Student: The target is a Nif11 domain-containing protein from Pseudomonadota.

Target sequence: MSVESAKAYINRMRTDEAFRHTVNEGSEDEAASWALLKEHGYEFSMTEFRQAQDEIYAENGITPL

Starting antibody Fv: VH: EVQLVQSGAEVKKPGESLKISCKGSGYTFTNYWIGWVRQMPGKGLEWMGIIYPGDSPTRYSPSFQGQVTISADKSITTAYLQWSSLKASDTAMYYCARDRFFGLAFIAPLWGQGTLVTVSS VL: DIVMTQTPLSSPVTLGQPASISCRSSQSVVIFERIQELSWLQQRPGQPPRLLIYEASNRVSGVPDRFSGSGAGTDFTLKISRVEAEDVGVYYCMQTKHSPPTFGGGTKVEIK

Predicted starting complex, target first:
């Protein structure tokens, strides 16, 4: 579990349209979503995800919601 | 079942305080952003602000900063919208909406049923 | 704030005929060079908003395929290929790239 793993996931979502579509279609099934992420080698807490998201948005000049 | 259930309609007078609620159920409450949206009678939708209940940061639209308080109580999986002193112009329908899990941006796939607030003298 | 401008304000349509709704943003809603942070919501009379389309063109599961979204950057379109009675309501575009999120003024679809 790490912020770096959360960043890797976010960067995959940014650059891999097929992966992003798959994640988005399953996003209402929380358990399946966690399983999918673990299968692809991503492990992070929600706090780590939020931190990674904030950092990446800042790096890209995006004011988060 | 995954749902947001809002508190019932309110009829208030100017100057009174009010706190309305949005209870999330059927999902892990602390994992999702919750936003509040105002719809004045006969008007469109306006974004008010957003909270992440997991560690409670809030962000407000500039028009609503200092006008309302958004909060959450994770022990009862409930988000709140609160006024210290209501005005007649606060008469509106208020919706809560939840983001998706793991999204890059907020898209609001889940909405509460709305809470009608009527403020009149 | 990003201003979202919808046209037309009202779209009376004959049952079974198409409807087309335009949304224009005052600034690009593209994030990370390729992702259109533009959604379409439907609000039926007396009901809360319902998400129809996200990322400009992706239908939410359970939304009929007569609804389609297109566009990029600042100009977006929602089309209903064959309007049904249940499609009556107000349609909003919403951008979520720039804080605060903002909505278009709405387009009322009604049967004439």

Tutor: All the structures and outcomes here are computed predictions, unchecked by experiment.

Student: If H:phenylalanine 101 to leucine is adopted, is it worth keeping?

Tutor: Yes, predicted binding improves, and this variant becomes the incumbent. H: and L: mark the antibody's heavy and light chains, each numbered sequentially; unprefixed residues are the target's. In CDR-H3, H:Phe101 lies against Ser27, Glu30, Ser33, Trp34 and Met46. Leucine keeps only Glu30 and Met46, so fit may matter more here than contact area.

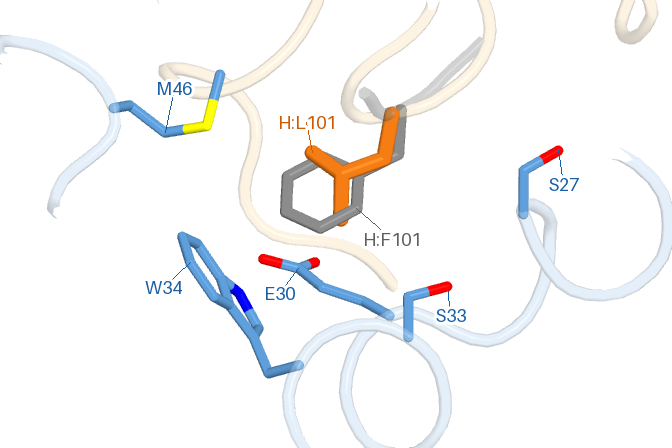
H:phenylalanine 101 to leucine, with the old side chain gray, the new one orange, and target Ser27, Glu30, Ser33, Trp34 and Met46 blue. Each close-up shows one of several predicted models, with close polar atoms joined by dashes; some don't hold up in repeat predictions, and the text doesn't count them.

Student: What is the expected effect of L:glutamate 55 to tryptophan?

Tutor: It is expected to diminish binding, so the incumbent stays. L:Glu55 in CDR-L2 forms a salt bridge with Arg20. Tryptophan still rests against that arginine but cannot pair with its charge, which probably outweighs a hydrogen bond gained between framework L:Tyr54 and Asn24.

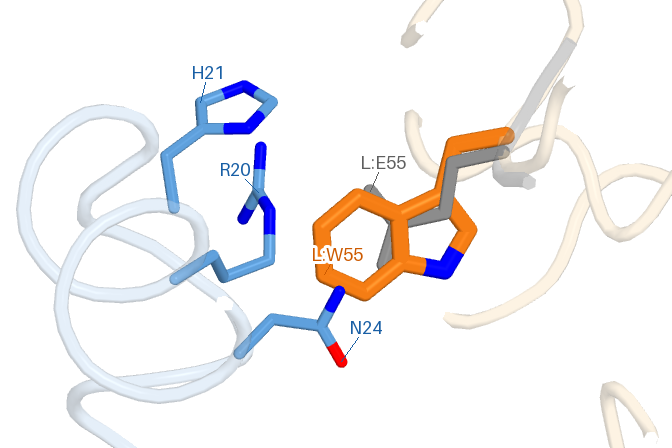
L:glutamate 55 to tryptophan, with target Arg20, His21 and Asn24.

Student: Can I order H:alanine 105 to valine without losing binding?

Tutor: Yes, predicted binding holds steady, though the swap is not carried forward. This CDR-H3 alanine only grazes Tyr57, and valine merely brushes Gln53 and Tyr57. The added methyl groups seem to find little to grip.

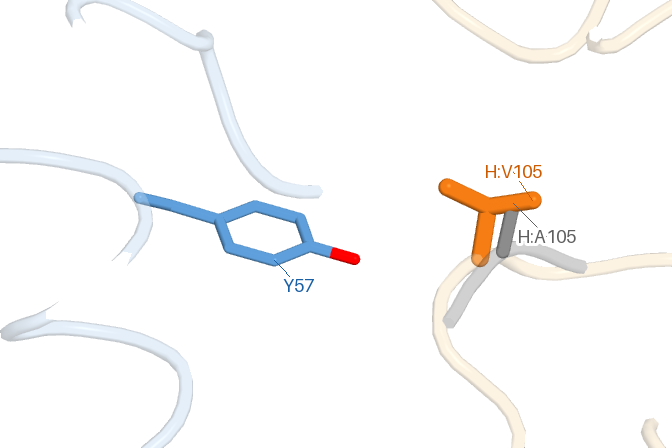
H:alanine 105 to valine, beside target Tyr57.

Student: Can the H:proline 57 to aspartate variant out-bind the incumbent?

Tutor: Yes, it is predicted to, and it takes over as incumbent. The CDR-H2 proline hardly reaches Arg50, whereas aspartate makes a salt bridge with it. Placing a negative charge beside this positive side chain is the likely benefit.

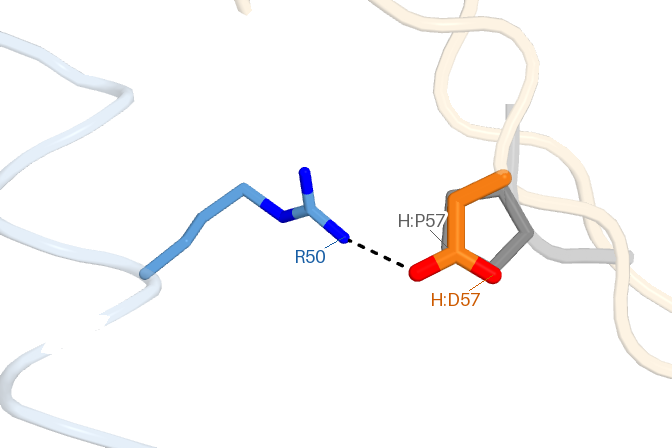
H:proline 57 to aspartate, beside target Arg50.

Student: What's the binding outcome of L:proline 101 to phenylalanine?

Tutor: No meaningful shift is predicted, so proline stays. From CDR-L3 it lightly touches Leu65, the last residue of the target sequence. Phenylalanine settles against both Pro64 and Leu65, but covering more of this tail brings no evident advantage.

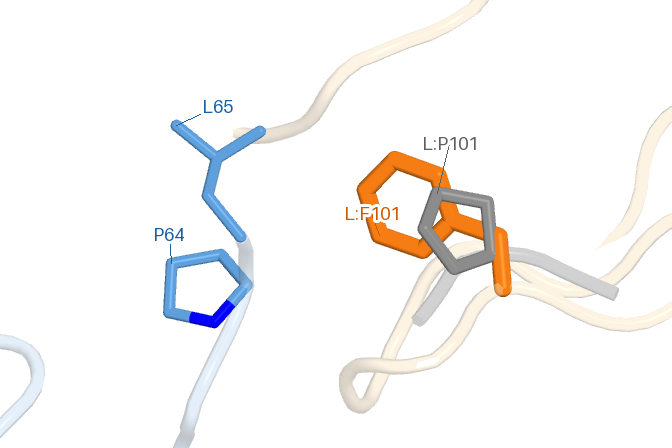
L:proline 101 to phenylalanine, with target Pro64 and Leu65.

Student: I'm thinking about H:proline 109 to alanine. Worth it?

Tutor: Not for binding; no change is expected, and the incumbent stands. This CDR-H3 proline skims Glu28, and alanine has no lasting contact with the target. Neither that touch nor the ring's stiffness appears important.

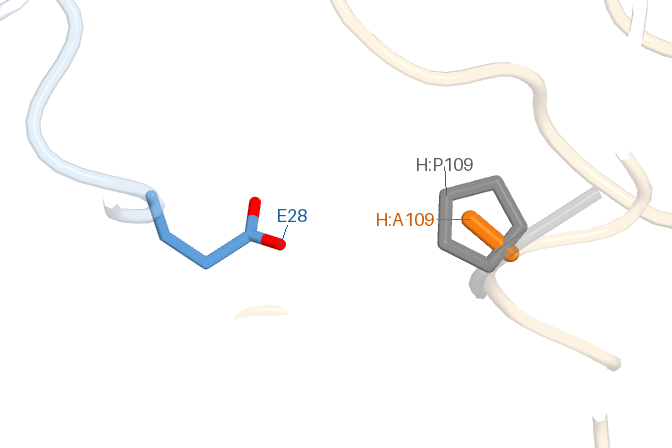
H:proline 109 to alanine, near target Glu28.

Student: Would H:tyrosine 52 to lysine be a swap to keep?

Tutor: No, modelled binding declines. H:Tyr52 in CDR-H2 leans on Arg50, while lysine gives that up and only grazes Met46. An aromatic ring is a good partner for arginine, and a positive charge probably suits this spot poorly. A hydrogen bond gained from H:Arg59 to the Pro64 backbone does not compensate.

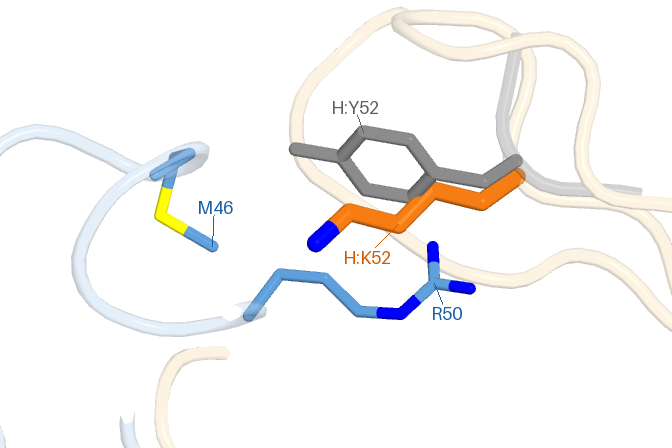
H:tyrosine 52 to lysine, with target Met46 and Arg50.

Student: In short, what should I expect from L:phenylalanine 32 to leucine?

Tutor: Weaker predicted binding, so phenylalanine remains. Its ring extends from CDR-L1 to nestle among Arg14, Ile56, Tyr57, Asn60 and Ile62. Leucine loses Ile56, suggesting that it fills the site less completely. The design slips even though H:Leu104 picks up Ile10 and L:Glu33 gains a salt bridge with Arg14.

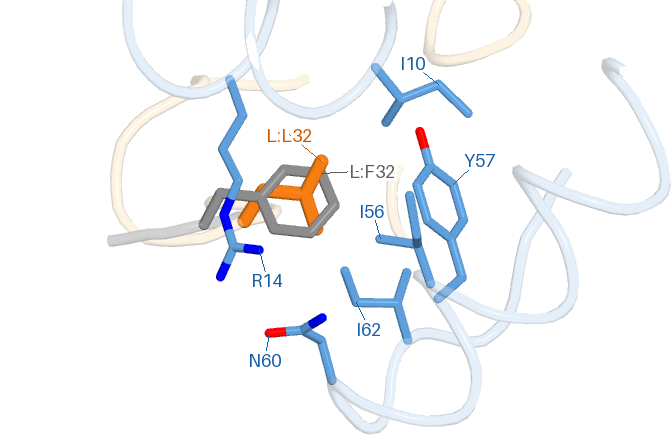
L:phenylalanine 32 to leucine, with target Ile10, Arg14, Ile56, Tyr57, Asn60 and Ile62.

Student: Is L:histidine 98 to alanine safe to order?

Tutor: Yes, binding is expected to hold, although the incumbent keeps histidine. Neither side chain at this CDR-L3 position engages the target consistently, so there is apparently little to lose by trimming it.

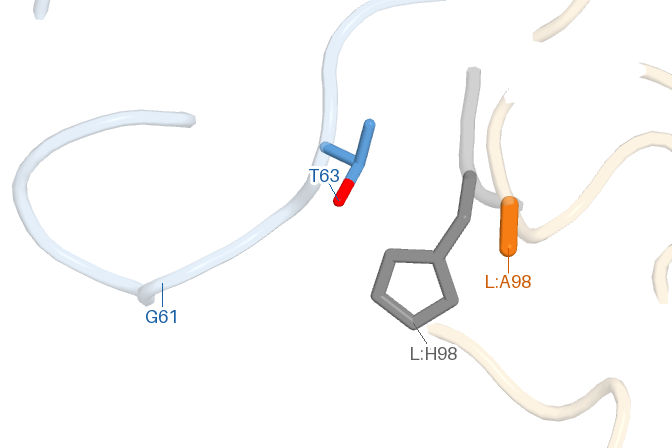
L:histidine 98 to alanine, near target Gly61 and Thr63.

Student: Can H:tryptophan 33 to arginine beat the incumbent?

Tutor: No, it falls short in the predictions and is set aside. H:Trp33 in CDR-H1 presses against Arg50, whereas arginine just brushes Gln53 and Leu65. Replacing a broad ring with a like charge near Arg50 is a plausible cause.

The changes also spread. H:Leu101 loses Met46, L:Phe32 loses Ile62, and the H:Gly103 backbone loses its hydrogen bond to Gln53. New contacts, including a salt bridge from H:Arg59 to Asp54, do not make up the difference.

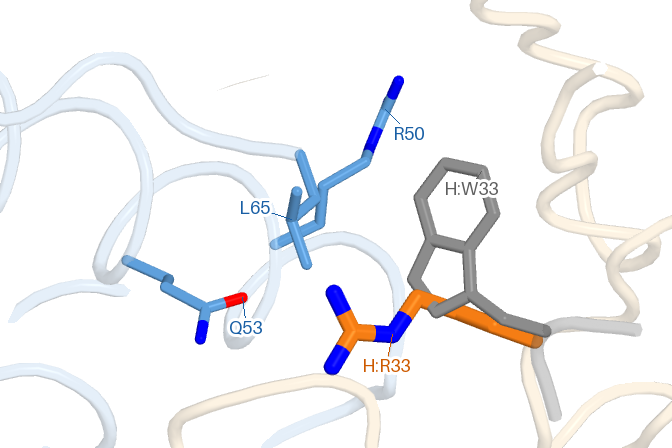
H:tryptophan 33 to arginine, with target Arg50, Gln53 and Leu65.

Student: How does the trial of H:leucine 101 to tyrosine come out?

Tutor: With a reduction in predicted binding, so leucine stays. In the incumbent it sits against Glu30, Trp34 and Met46. Tyrosine contacts Ser27, Glu30, Ser33 and Trp34 and hydrogen-bonds to Trp34, but leaves Met46. That loss cannot explain the whole pattern, since phenylalanine reaches Met46 and also trails leucine. The site seems to prefer a smaller aliphatic side chain to either ring.

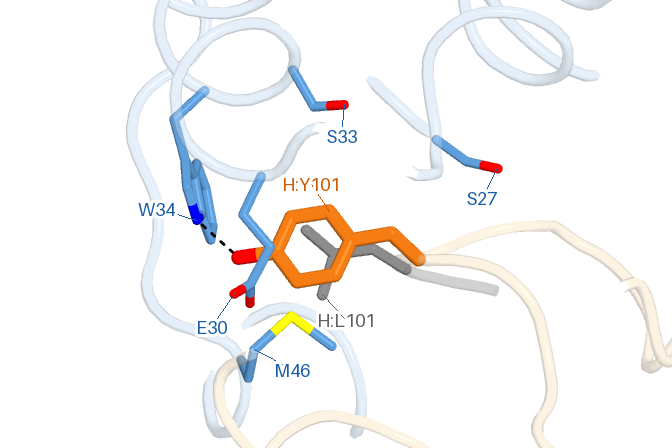
H:leucine 101 to tyrosine, with target Ser27, Glu30, Ser33, Trp34 and Met46.

Student: Is L:arginine 34 to glutamine worth a try?

Tutor: Not for binding, where no change is predicted, so arginine is retained. This CDR-L1 residue makes only glancing contact with Arg14 and Thr15. Glutamine hydrogen-bonds to the Arg14 backbone, and L:Glu55 gains a hydrogen bond to Asn24. Such bonds may do little more than replace those to water.

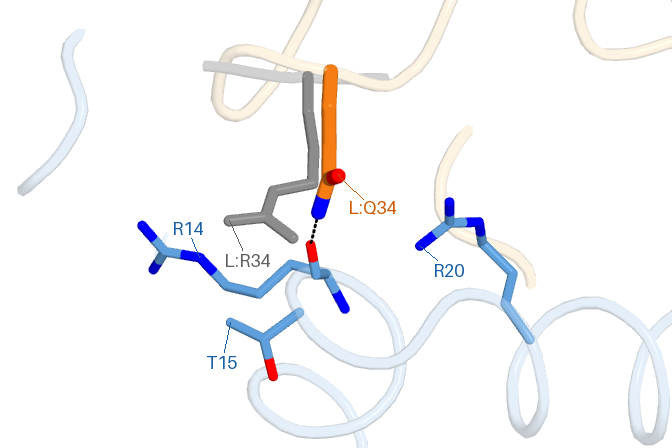
L:arginine 34 to glutamine, with target Arg14, Thr15 and Arg20.

Student: If I adopt H:threonine 28 to serine, does it earn its place?

Tutor: Not especially; computed binding barely changes, and threonine stays. Both residues hydrogen-bond from CDR-H1 to Glu30 through backbone and side chain. Serine preserves the hydroxyl, so threonine's methyl group looks dispensable.

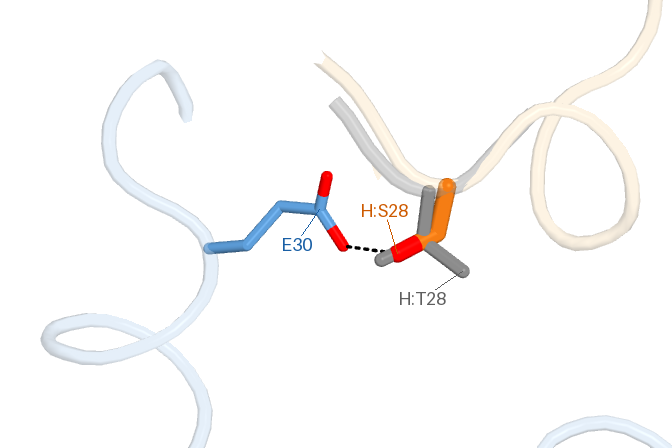
H:threonine 28 to serine, beside target Glu30.

Student: What effect is expected from L:phenylalanine 32 to glycine?

Tutor: Binding is expected to weaken, and the swap is dropped. Without a side chain, the contacts with Ile56, Tyr57, Asn60 and Ile62 vanish, leaving a faint touch on Arg14. Elsewhere, H:Gly103 loses its backbone bond to Gln53 and H:Asp57 comes close to the like-charged Asp54, although H:Arg59 gains contacts with Asp54 and Pro64. Together with the leucine trial, this suggests that the site needs the ring's bulk.

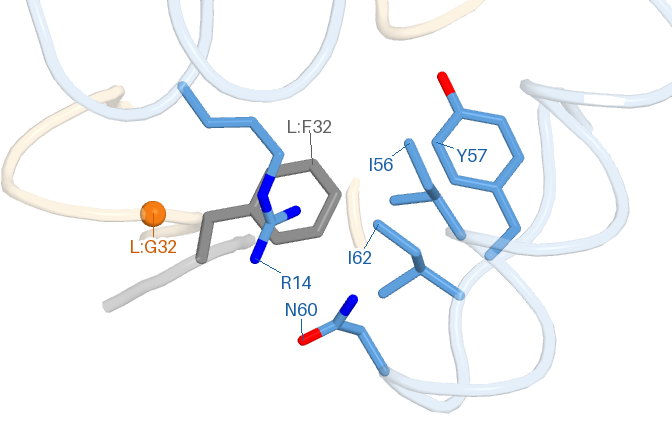
L:phenylalanine 32 to glycine, with target Arg14, Ile56, Tyr57, Asn60 and Ile62.

Student: Can I order H:alanine 108 to isoleucine without worrying about binding?

Tutor: Yes, modelled binding stays level, and the incumbent is unchanged. Neither residue at this CDR-H3 position holds any steady contact with the target. H:Leu104 gains packing against Ile10 and Arg14, with no apparent benefit.

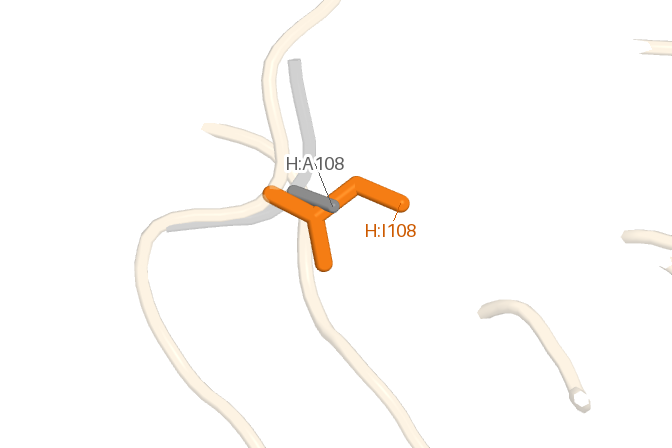
H:alanine 108 to isoleucine, with no target residue close enough to draw.

Student: Does H:aspartate 57 to glutamate out-bind the incumbent?

Tutor: No, the prediction is a tie, so aspartate stays. Glutamate keeps the salt bridge with Arg50, while H:Arg59 adds a hydrogen bond to the Pro64 backbone. Since either acid serves, charge seems to count for more than length here.

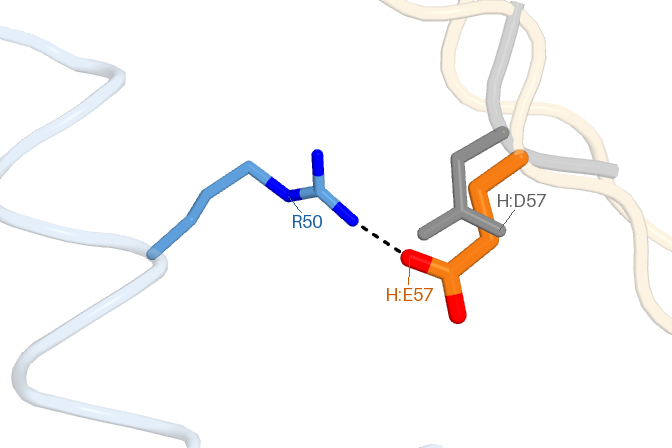
H:aspartate 57 to glutamate, beside target Arg50.

Student: What happens to binding with H:phenylalanine 102 to leucine?

Tutor: An improvement is predicted, making this the incumbent. Both CDR-H3 residues hydrogen-bond through their backbone to Tyr9 and lie against Tyr9, Trp34 and Phe49. Leucine trades Val23, Ser33 and Leu37 for Phe44 and Met46, and may fit this aromatic-lined pocket more comfortably.

Meanwhile, hydrogen bonds form from L:Tyr54 to Glu25 and from L:Glu55 to Asn24, and the one from H:Gly103 to Gln53 disappears, so the cause may not be purely local.

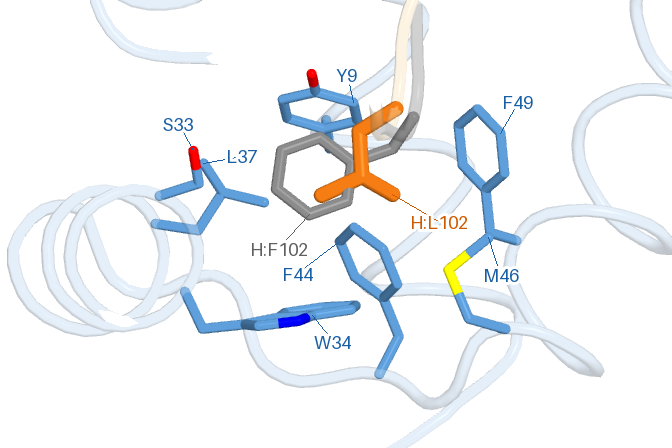
H:phenylalanine 102 to leucine, with target Tyr9, Ser33, Trp34, Leu37, Phe44, Met46 and Phe49.

Student: Which design is best overall?

Tutor: The one combining H:proline 57 to aspartate, H:phenylalanine 101 to leucine and H:phenylalanine 102 to leucine. It ranks far above the start in the predictions, and its interface is modelled with confidence.

Final sequence: VH: EVQLVQSGAEVKKPGESLKISCKGSGYTFTNYWIGWVRQMPGKGLEWMGIIYPGDSDTRYSPSFQGQVTISADKSITTAYLQWSSLKASDTAMYYCARDRLLGLAFIAPLWGQGTLVTVSS VL: DIVMTQTPLSSPVTLGQPASISCRSSQSVVIFERIQELSWLQQRPGQPPRLLIYEASNRVSGVPDRFSGSGAGTDFTLKISRVEAEDVGVYYCMQTKHSPPTFGGGTKVEIK

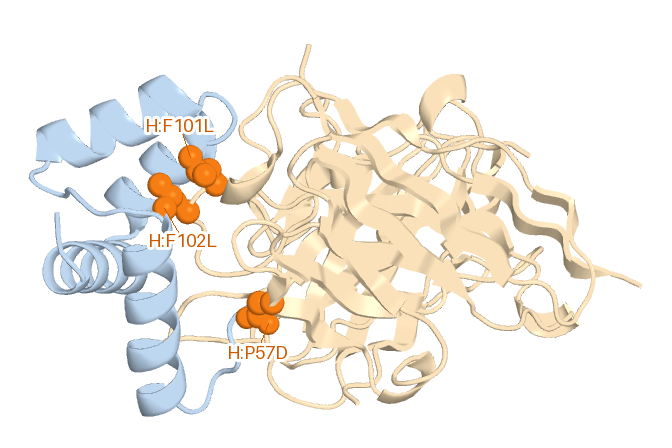
The whole final complex, with the target pale blue, the binder pale orange and the side chains that differ from the start as orange spheres.

Student: What does this target want from a binder?

Tutor: The predictions favor medium-sized hydrophobic side chains in CDR-H3 near Trp34. H:Leu101 does better than phenylalanine or tyrosine, and H:Leu102 better than phenylalanine. The patch around Ile56, Tyr57 and Ile62 has the opposite preference, taking the large ring of L:Phe32 over leucine or glycine.

Around Arg50, they favor the aromatic H:Trp33 and H:Tyr52, with an acid such as H:Asp57 joining H:Asp55. Arg20 likewise appears to want its acidic partner, L:Glu55. The modelled interface also uses a hydroxyl from H:Thr28 at Glu30, along with contacts that no swap tests directly, including H:Arg98 with Glu28, H:Leu104 with Met13 and Tyr57, and H:Phe106 with Leu65.

The predictions argue against putting positive charges in place of the rings beside Arg50, removing the acid facing Arg20, or shrinking L:Phe32. They give little reason to alter residues that scarcely reach the target, where even added contacts leave expected binding about the same.